User: The target is Ferredoxin-2 from unclassified Bacillota: MILAGDPEAPVLVRREWCKGCGICIAMCPKKVLEAEPDGKALVARPEDCIKCEMCEIMCPDFAVRVVAKKAAAPAQGREAVHDGK
The starting antibody Fv, with heavy (HC) and light (LC) chains each numbered sequentially, is: VH: DVQLQESGPSLVKPSQTLSLTCSVTGDSVSRNFWSWIRKFPGNRLEYMGYVLHRGRTYYNPSLKSRISITRDTSKNQYYLDLNSVTTEDTATYYCANGLLGYWGQGTLVTVSA VL: DIVLTQSPATLSVTPGNSVSLSCRASQSVDIMLHWYQQKSHESPRLLIKFADELESGIPSRFSGSGSGTDFTLSINSVETEDFGMYFCQQMYKSPWTFGGGTKLEIK

Modelled complex:
Amino acid sequence: MILAGDPEAPVLVRREWCKGCGICIAMCPKKVLEAEPDGKALVARPEDCIKCEMCEIMCPDFAVRVVAKKAAAPAQGREAVHDGK
Amino acid sequence: DVQLQESGPSLVKPSQTLSLTCSVTGDSVSRNFWSWIRKFPGNRLEYMGYVLHRGRTYYNPSLKSRISITRDTSKNQYYLDLNSVTTEDTATYYCANGLLGYWGQGTLVTVSA
Amino acid sequence: DIVLTQSPATLSVTPGNSVSLSCRASQSVDIMLHWYQQKSHESPRLLIKFADELESGIPSRFSGSGSGTDFTLSINSVETEDFGMYFCQQMYKSPWTFGGGTKLEIK
Repeated sequence: MILAGDPEAPVLVRREWCKGCGICIAMCPKKVLEAEPDGKALVARPEDCIKCEMCEIMCPDFAVRVVAKKAAAPAQGREAVHDGK
Repeated sequence: DVQLQESGPSLVKPSQTLSLTCSVTGDSVSRNFWSWIRKFPGNRLEYMGYVLHRGRTYYNPSLKSRISITRDTSKNQYYLDLNSVTTEDTATYYCANGLLGYWGQGTLVTVSA
Repeated sequence: DIVLTQSPATLSVTPGNSVSLSCRASQSVDIMLHWYQQKSHESPRLLIKFADELESGIPSRFSGSGSGTDFTLSINSVETEDFGMYFCQQMYKSPWTFGGGTKLEIK
């Protein structure tokens, strides 16, 4: 698994896997992601990311990754695919 | 622009399977994610689950042994199957898109012996 | 499950007055909190997403605020078409849950 983009960005998009479904853009409360003309996700405002991981959890193509995860909570949270942080 | 319409029976007997269809226009069920929600008598809403564009699903744990959400991209439809219904499954059933910005009109399903 | 408690259960108001509806979460939902209106014989309508973002086509007299556990929907100068049910919903942690609703009715 290889993620492209700035390694310090909190959210990365692997364009070759992205199908332009729009889920991550719609689910982002801070509009960190935007659609490019081809519909694929672009990280437009990385500094606004609150690291909620919703974009990664819901991406059906595994094209989106949150690389600066939130600090672990005392109790394990439930995620869509795996229990982990 | 996006429109959703529920269809299916209005009356189902206990122990049977409740099956509903959502027909979508103005968007493709192969994009986004697509939800089922129900409203019980007394105005209690329950989020039932969703299906993603590649067929992955999420089901409310309260329903996970009984619920199935599927899609047919060629018909631009997605479906709800709820097995082994009881009178407590009597509700108005809605289909909706991801952030629930567009809802169907709702269909009342009564489960009665 | 995250429980959303809406208060009051019923709110009576004279048109032209302003109101605030409360939604309290049993644990933090950050800003992943949405508000819906449902009038009699209609489907729910999204009003506010992500705590404070007004949905396109919704009148500016509606506004939302809050984060974490305490959220407010405000309606400035209530109009007669505003009467009905109001629900909050969280999309922070599965299962996604709705509040019990507030009925806004004419005084």

Expert: All structures and binding effects here are computed predictions, not measurements.

User: Is it a gain or a loss to put asparagine in place of HC Phe33, isoleucine in place of HC Leu99 and glutamate in place of LC Phe50?

Expert: A large predicted loss, with no reliable pose. All three original side chains pack against target Met27, and the phenylalanines also cover Ile23, Met58, Cys28 and Pro29. Polar replacements probably suit this greasy surface poorly, though no single mutation can be blamed.

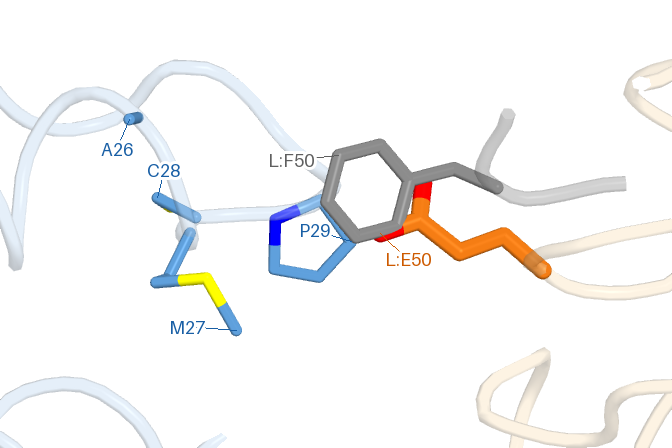
Glutamate in place of LC Phe50 near target Met27 and Pro29, with the old side chain gray, the new orange and target residues blue. Each close-up shows one of several predicted models, with close polar atoms joined by dashes; the text counts only contacts that most of the models share.

User: With only leucine in place of LC Phe50, does binding go down?

Expert: Yes, predicted binding falls sharply, and the pose is again uncertain. Leucine is still hydrophobic, so target Met27, Cys28 and Pro29 seem to need the ring's broad, flat face.

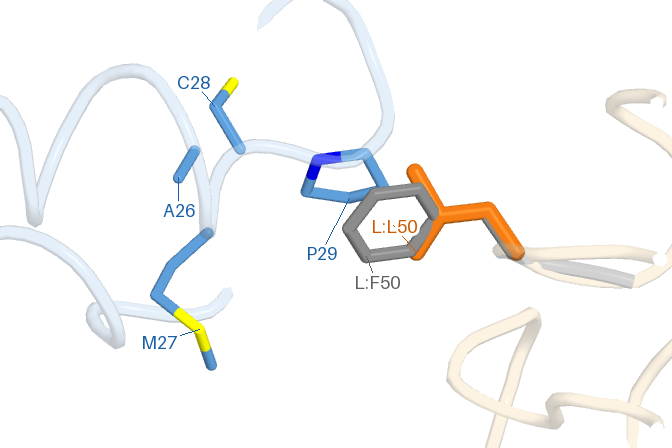
Leucine in place of LC Phe50, overlaid on the earlier pose by target Met27 to Pro29.

User: Does phenylalanine in place of LC Met32 help or hurt?

Expert: It is predicted to help and becomes the running best. The ring keeps methionine's contacts with target Pro29 and Met54 and adds Cys52, probably filling that nonpolar patch better. Nearby, LC Ile31 gains target Ile50, though LC Trp96 loses target Met27.

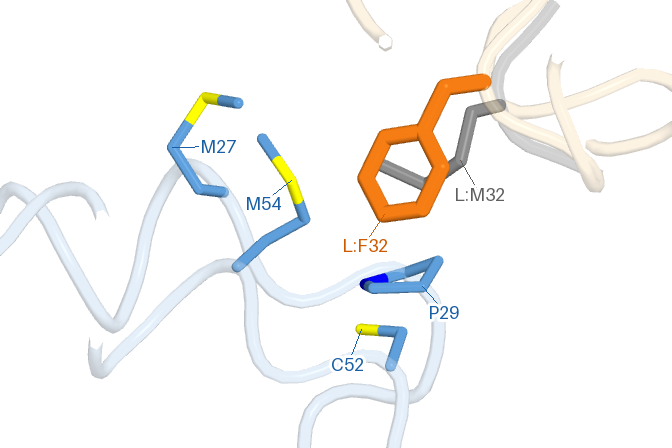
Phenylalanine in place of LC Met32, with target Pro29, Cys52 and Met54.

User: How does asparagine in place of HC His53, with valine in place of LC Phe50, compare with the running best?

Expert: It is predicted to bind far worse, with no dependable pose. The histidine packs against target Lys19, Cys21 and Pro60 and hydrogen-bonds to Asp61. Its replacement may matter, but the earlier leucine result suggests that losing the LC Phe50 ring could be enough.

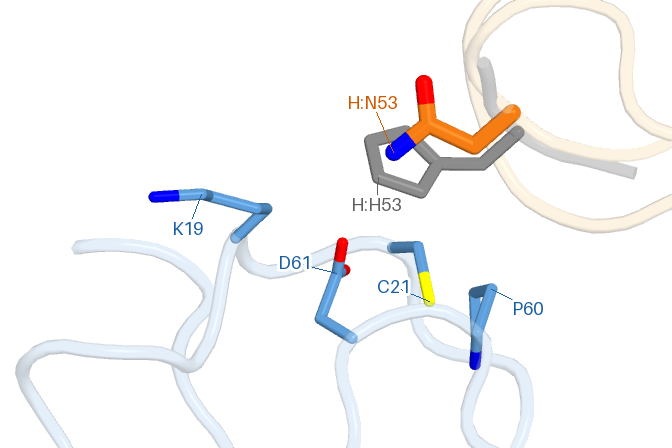
Asparagine in place of HC His53, overlaid on the earlier pose near target Cys21, Pro60 and Asp61.

User: Would asparagine in place of HC Arg31, methionine in place of HC Asn32 and arginine in place of LC Met91 be a gain or a loss?

Expert: A large computed loss, without a trustworthy pose. HC Arg31 only grazes target Gly20 and Cys21, HC Asn32 makes a backbone hydrogen bond to Cys21, and LC Met91 brushes target Met54. A charge beside that methionine may be costly, but the three effects cannot be separated.

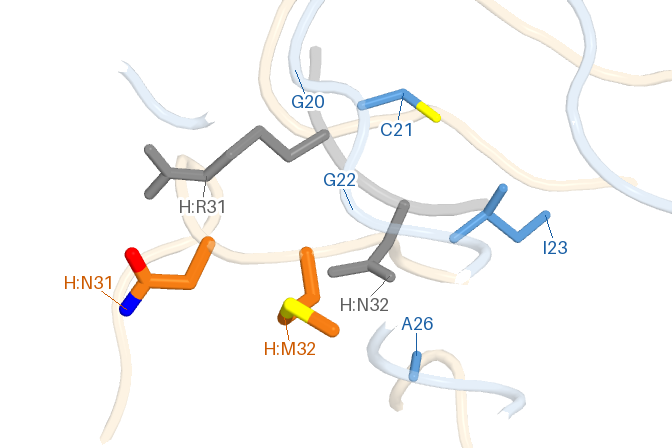
Asparagine and methionine in place of HC Arg31 and Asn32, near target Gly20 to Ile23.

User: What is your call on alanine in place of HC Leu52, arginine in place of LC Glu53 and isoleucine in place of LC Tyr92?

Expert: Seemingly a loss, and the model finds no firm pose. Arginine puts a positive charge where glutamate pairs with target Lys31, and alanine shortens a side chain resting on target Ile23. Either could contribute, as could replacing the tyrosine, which skims target Met54.

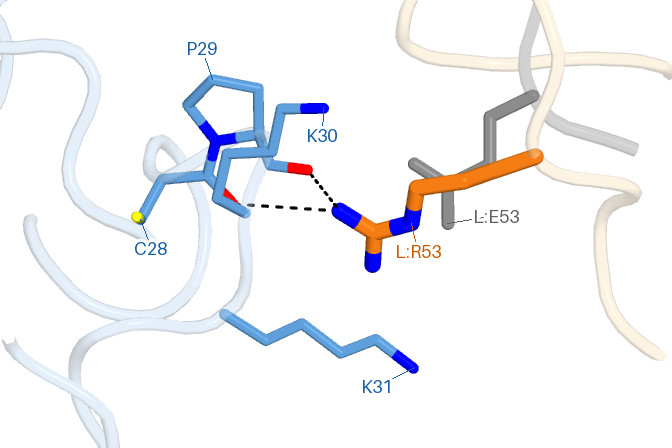
Arginine in place of LC Glu53, near target Lys30 and Lys31.

User: Does binding drop with serine in place of HC His53, methionine in place of HC Leu99 and methionine in place of LC Phe32?

Expert: No, it is predicted to stay about level, and the running best stands. Serine loses the hydrogen bond to target Asp61, and LC Met32 keeps only target Pro29. Possibly in compensation, HC Met99 adds target Met27, HC Leu52 reaches Met58, and HC Arg54 packs against Pro60 and Asp61.

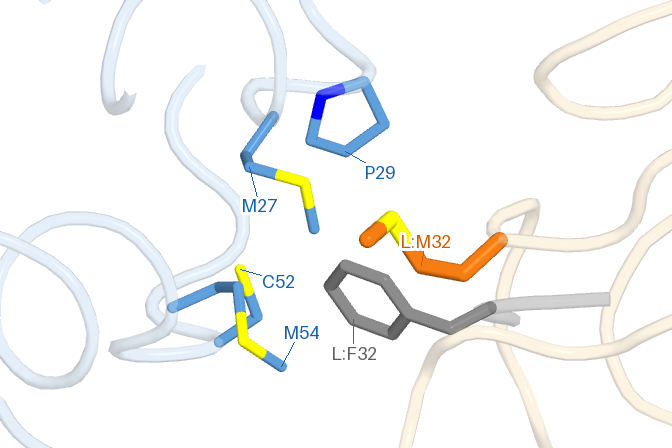
Methionine in place of LC Phe32, with target Pro29, Cys52 and Met54.

User: Rate tyrosine in place of HC His53: helpful, harmful or neutral?

Expert: Harmful, by prediction. Tyrosine keeps target Lys19 and Pro60 but loses Cys21 and the Asp61 hydrogen bond, while HC Leu52 and LC Asp30 also lose contacts. Since serine is tolerated alongside other mutations, bulk may matter as much as the missing bond.

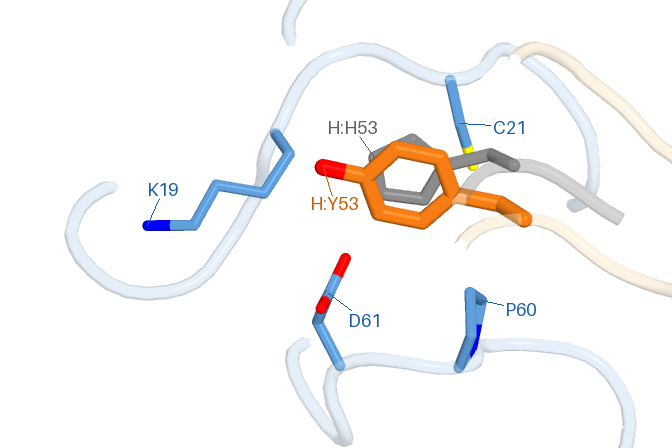
Tyrosine in place of HC His53, among target Lys19, Cys21, Pro60 and Asp61.

User: How does tryptophan in place of LC Asp30 fare against the running best?

Expert: It is predicted to bind better and is carried forward. Aspartate's salt bridge with target Lys70, already absent in the previous variant, gives way to packing on target Ile50, Lys51 and Cys52. The broad indole probably offers more than an exposed ion pair does.

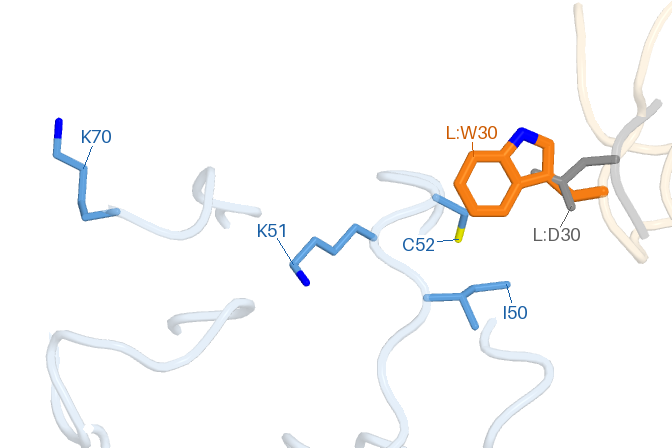
Tryptophan in place of LC Asp30, with target Ile50, Lys51, Cys52 and Lys70.

User: Would binding gain or lose from phenylalanine in place of HC Asn32, valine in place of LC Ile31 and aspartate in place of LC Glu53?

Expert: A predicted gain, so all three join the running best. Phenylalanine keeps the backbone bond to target Cys21 and adds packing on Gly22, Ile23 and Ala26. Valine holds target Pro29 but gives up Ile50, aspartate preserves the Lys31 salt bridge, and LC Tyr92 settles against target Met54. The new ring is a plausible cause, but is not tested alone.

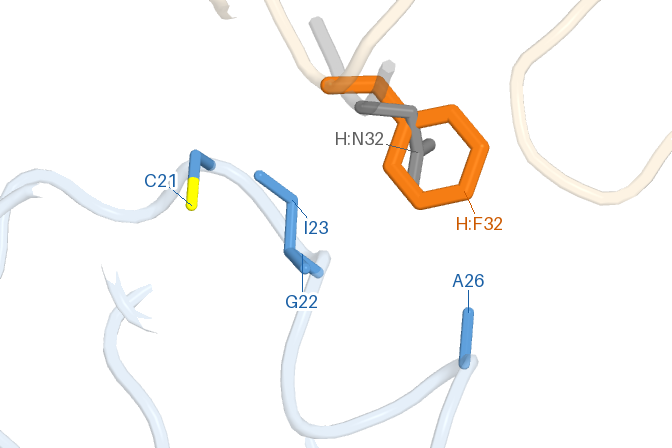
Phenylalanine in place of HC Asn32, beside target Cys21, Gly22, Ile23 and Ala26.

User: Is asparagine in place of LC Met91 a gain or a loss?

Expert: Seemingly a wash, so methionine stays. Both only graze target Met27 and Met54, which may explain the tolerance, although HC Arg56 loses a hydrogen bond to the target's Pro60 backbone.

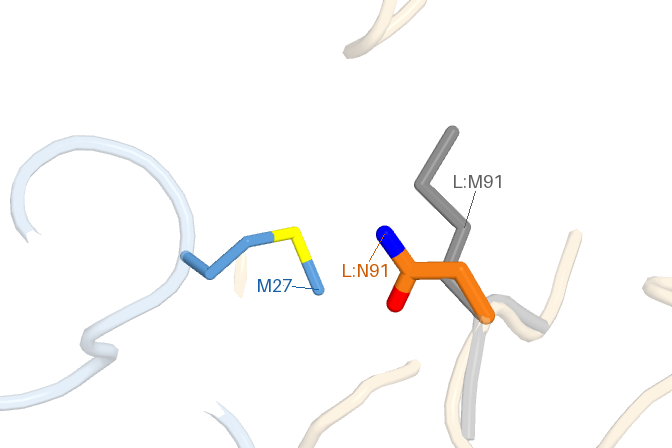
Asparagine in place of LC Met91, near target Met27.

User: Does lysine in place of HC Arg54 weaken binding?

Expert: No, predicted binding holds about level, and arginine is kept. Both form a salt bridge with target Asp61, suggesting that either positive side chain serves.

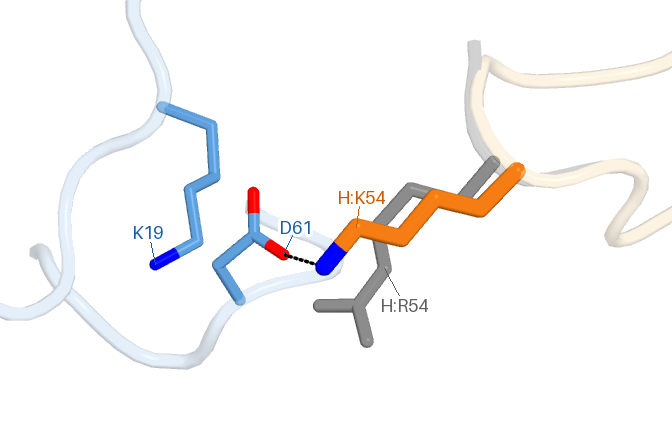
Lysine in place of HC Arg54 near target Lys19 and Asp61, with the old binder overlaid on the new pose.

User: Does isoleucine in place of HC Leu99, with phenylalanine in place of LC Tyr92, help or hurt?

Expert: The pair is predicted to help, giving a new running best. The contacts do not explain why: isoleucine loses target Met27 and only brushes Ala26, LC Phe92 loosens on target Met54, and HC Phe32 loses target Ile23 and Ala26.

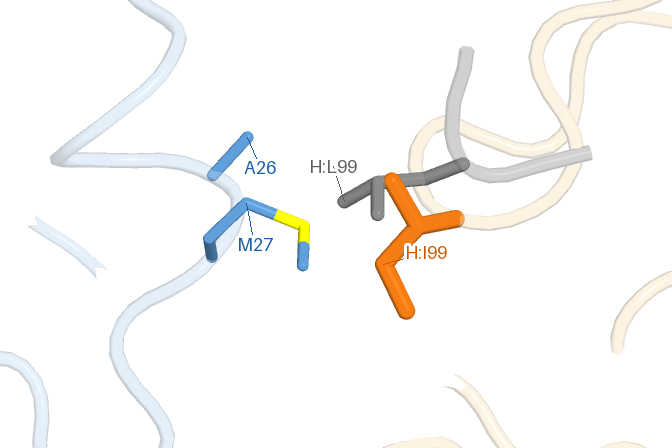
Isoleucine in place of HC Leu99, near target Ala26 and Met27.

User: How does leucine in place of LC Trp96 compare with the running best?

Expert: It is expected to bind worse. Tryptophan rests on target Met58, whereas with leucine the pose shifts and the side chain merely grazes target Gln76. The large ring may help fix the binder's orientation.

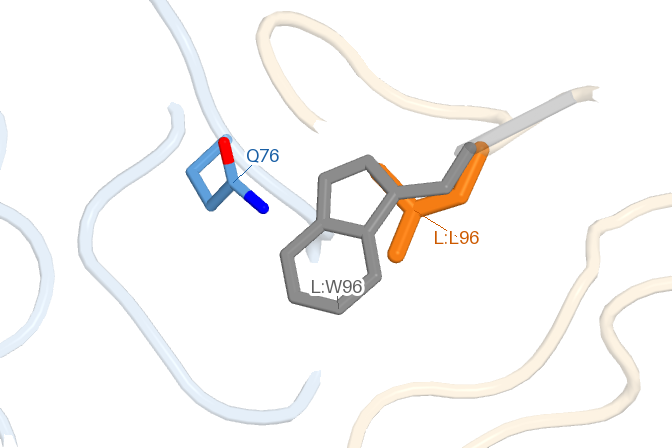
Leucine in place of LC Trp96 near target Gln76, with the old binder overlaid on the new pose.

User: Would isoleucine in place of HC Tyr50 be a gain or a loss?

Expert: A predicted loss. Both make only light contact with target Met58, so the cause is unclear. Tyrosine might support neighboring binder side chains.

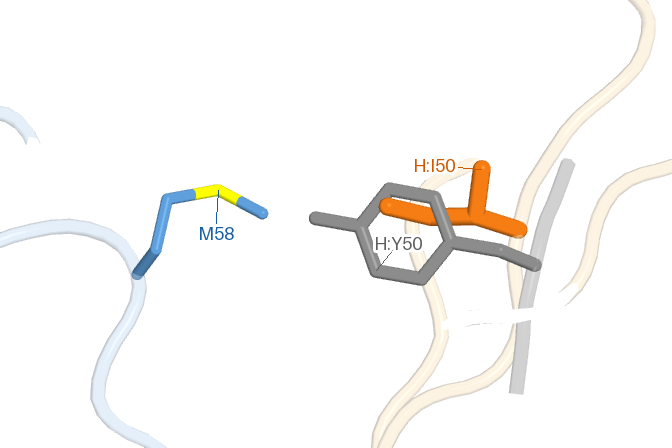
Isoleucine in place of HC Tyr50, near target Met58.

User: What is your call on serine in place of HC Ile99?

Expert: Seemingly a loss. Isoleucine's light touch on target Ala26 disappears, and serine makes no lasting contact. HC Phe32 and LC Trp96 regain packing, yet the variant still trails, suggesting that this position prefers a larger hydrophobic side chain.

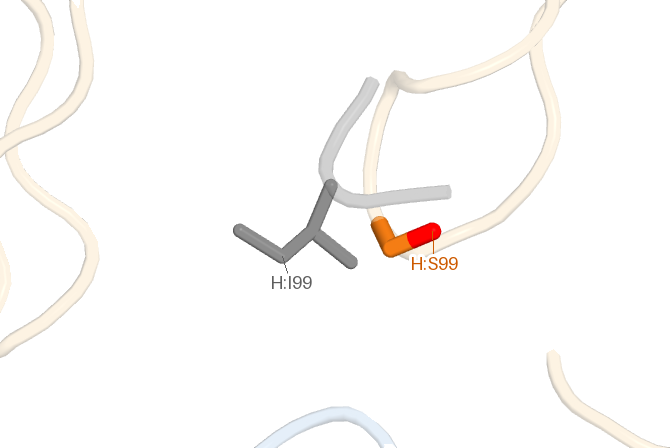
Serine in place of HC Ile99, with the old binder overlaid on the new pose and no target residue close enough to draw.

User: Does binding go down with leucine in place of LC Phe32?

Expert: Yes, steeply in the prediction. Leucine keeps target Pro29 and Met54 but, like methionine, misses Cys52. The ring's reach and shape probably matter, though one lost contact hardly explains so large a drop.

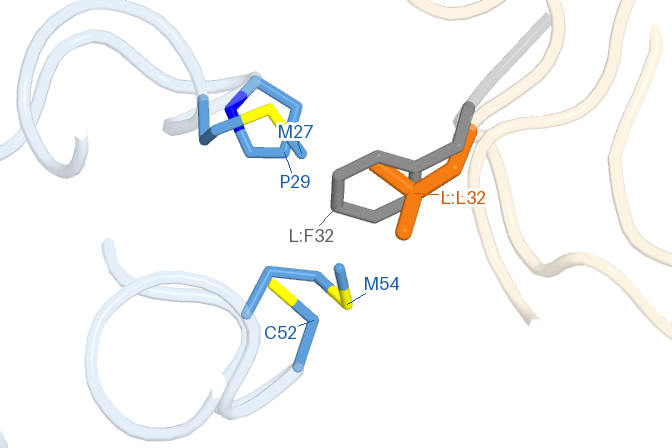
Leucine in place of LC Phe32, with target Pro29, Cys52 and Met54.

User: Which design is best overall?

Expert: The one carrying HC Phe32 and Ile99 with LC Trp30, Val31, Phe32, Asp53 and Phe92. It has a confidently modelled interface and is predicted to bind far better than the start: VH: DVQLQESGPSLVKPSQTLSLTCSVTGDSVSRFFWSWIRKFPGNRLEYMGYVLHRGRTYYNPSLKSRISITRDTSKNQYYLDLNSVTTEDTATYYCANGILGYWGQGTLVTVSA VL: DIVLTQSPATLSVTPGNSVSLSCRASQSVWVFLHWYQQKSHESPRLLIKFADDLESGIPSRFSGSGSGTDFTLSINSVETEDFGMYFCQQMFKSPWTFGGGTKLEIK

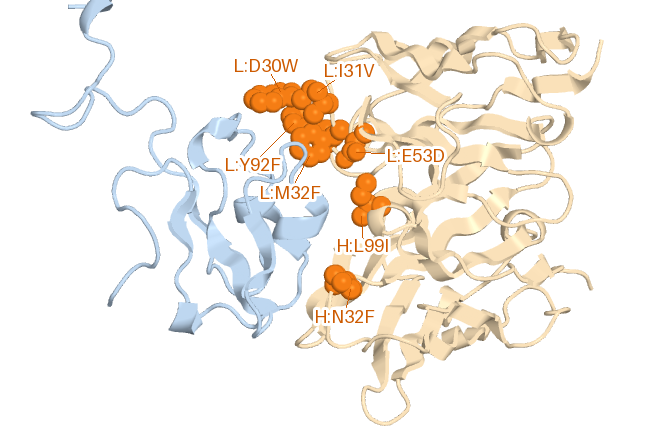
The final complex, with the target pale blue, the binder pale orange and side chains that differ from the start as orange spheres.

User: What does this target want from a binder?

Expert: The predictions favor aromatic rings on its nonpolar surface. The clearest cases are LC Phe50 on target Met27 to Pro29, LC Phe32 on Pro29, Cys52 and Met54, LC Trp30 on Ile50 to Cys52, and LC Trp96 on Met58. HC Phe33 and Phe32 extend that cover, though neither is tested alone. HC Tyr50 and a hydrophobic side chain at HC 99 are also favored despite little contact.

Among the polar contacts, the predictions support arginine or lysine at HC 54 and histidine at HC 53 facing target Asp61, and an acidic residue at LC 53 facing target Lys31. They argue against leucine at LC 32, 50 or 96, tyrosine at HC 53 and serine at HC 99. Less certainly, from combined mutations, they discourage adding charge beside the target's methionines or reversing it at LC 53.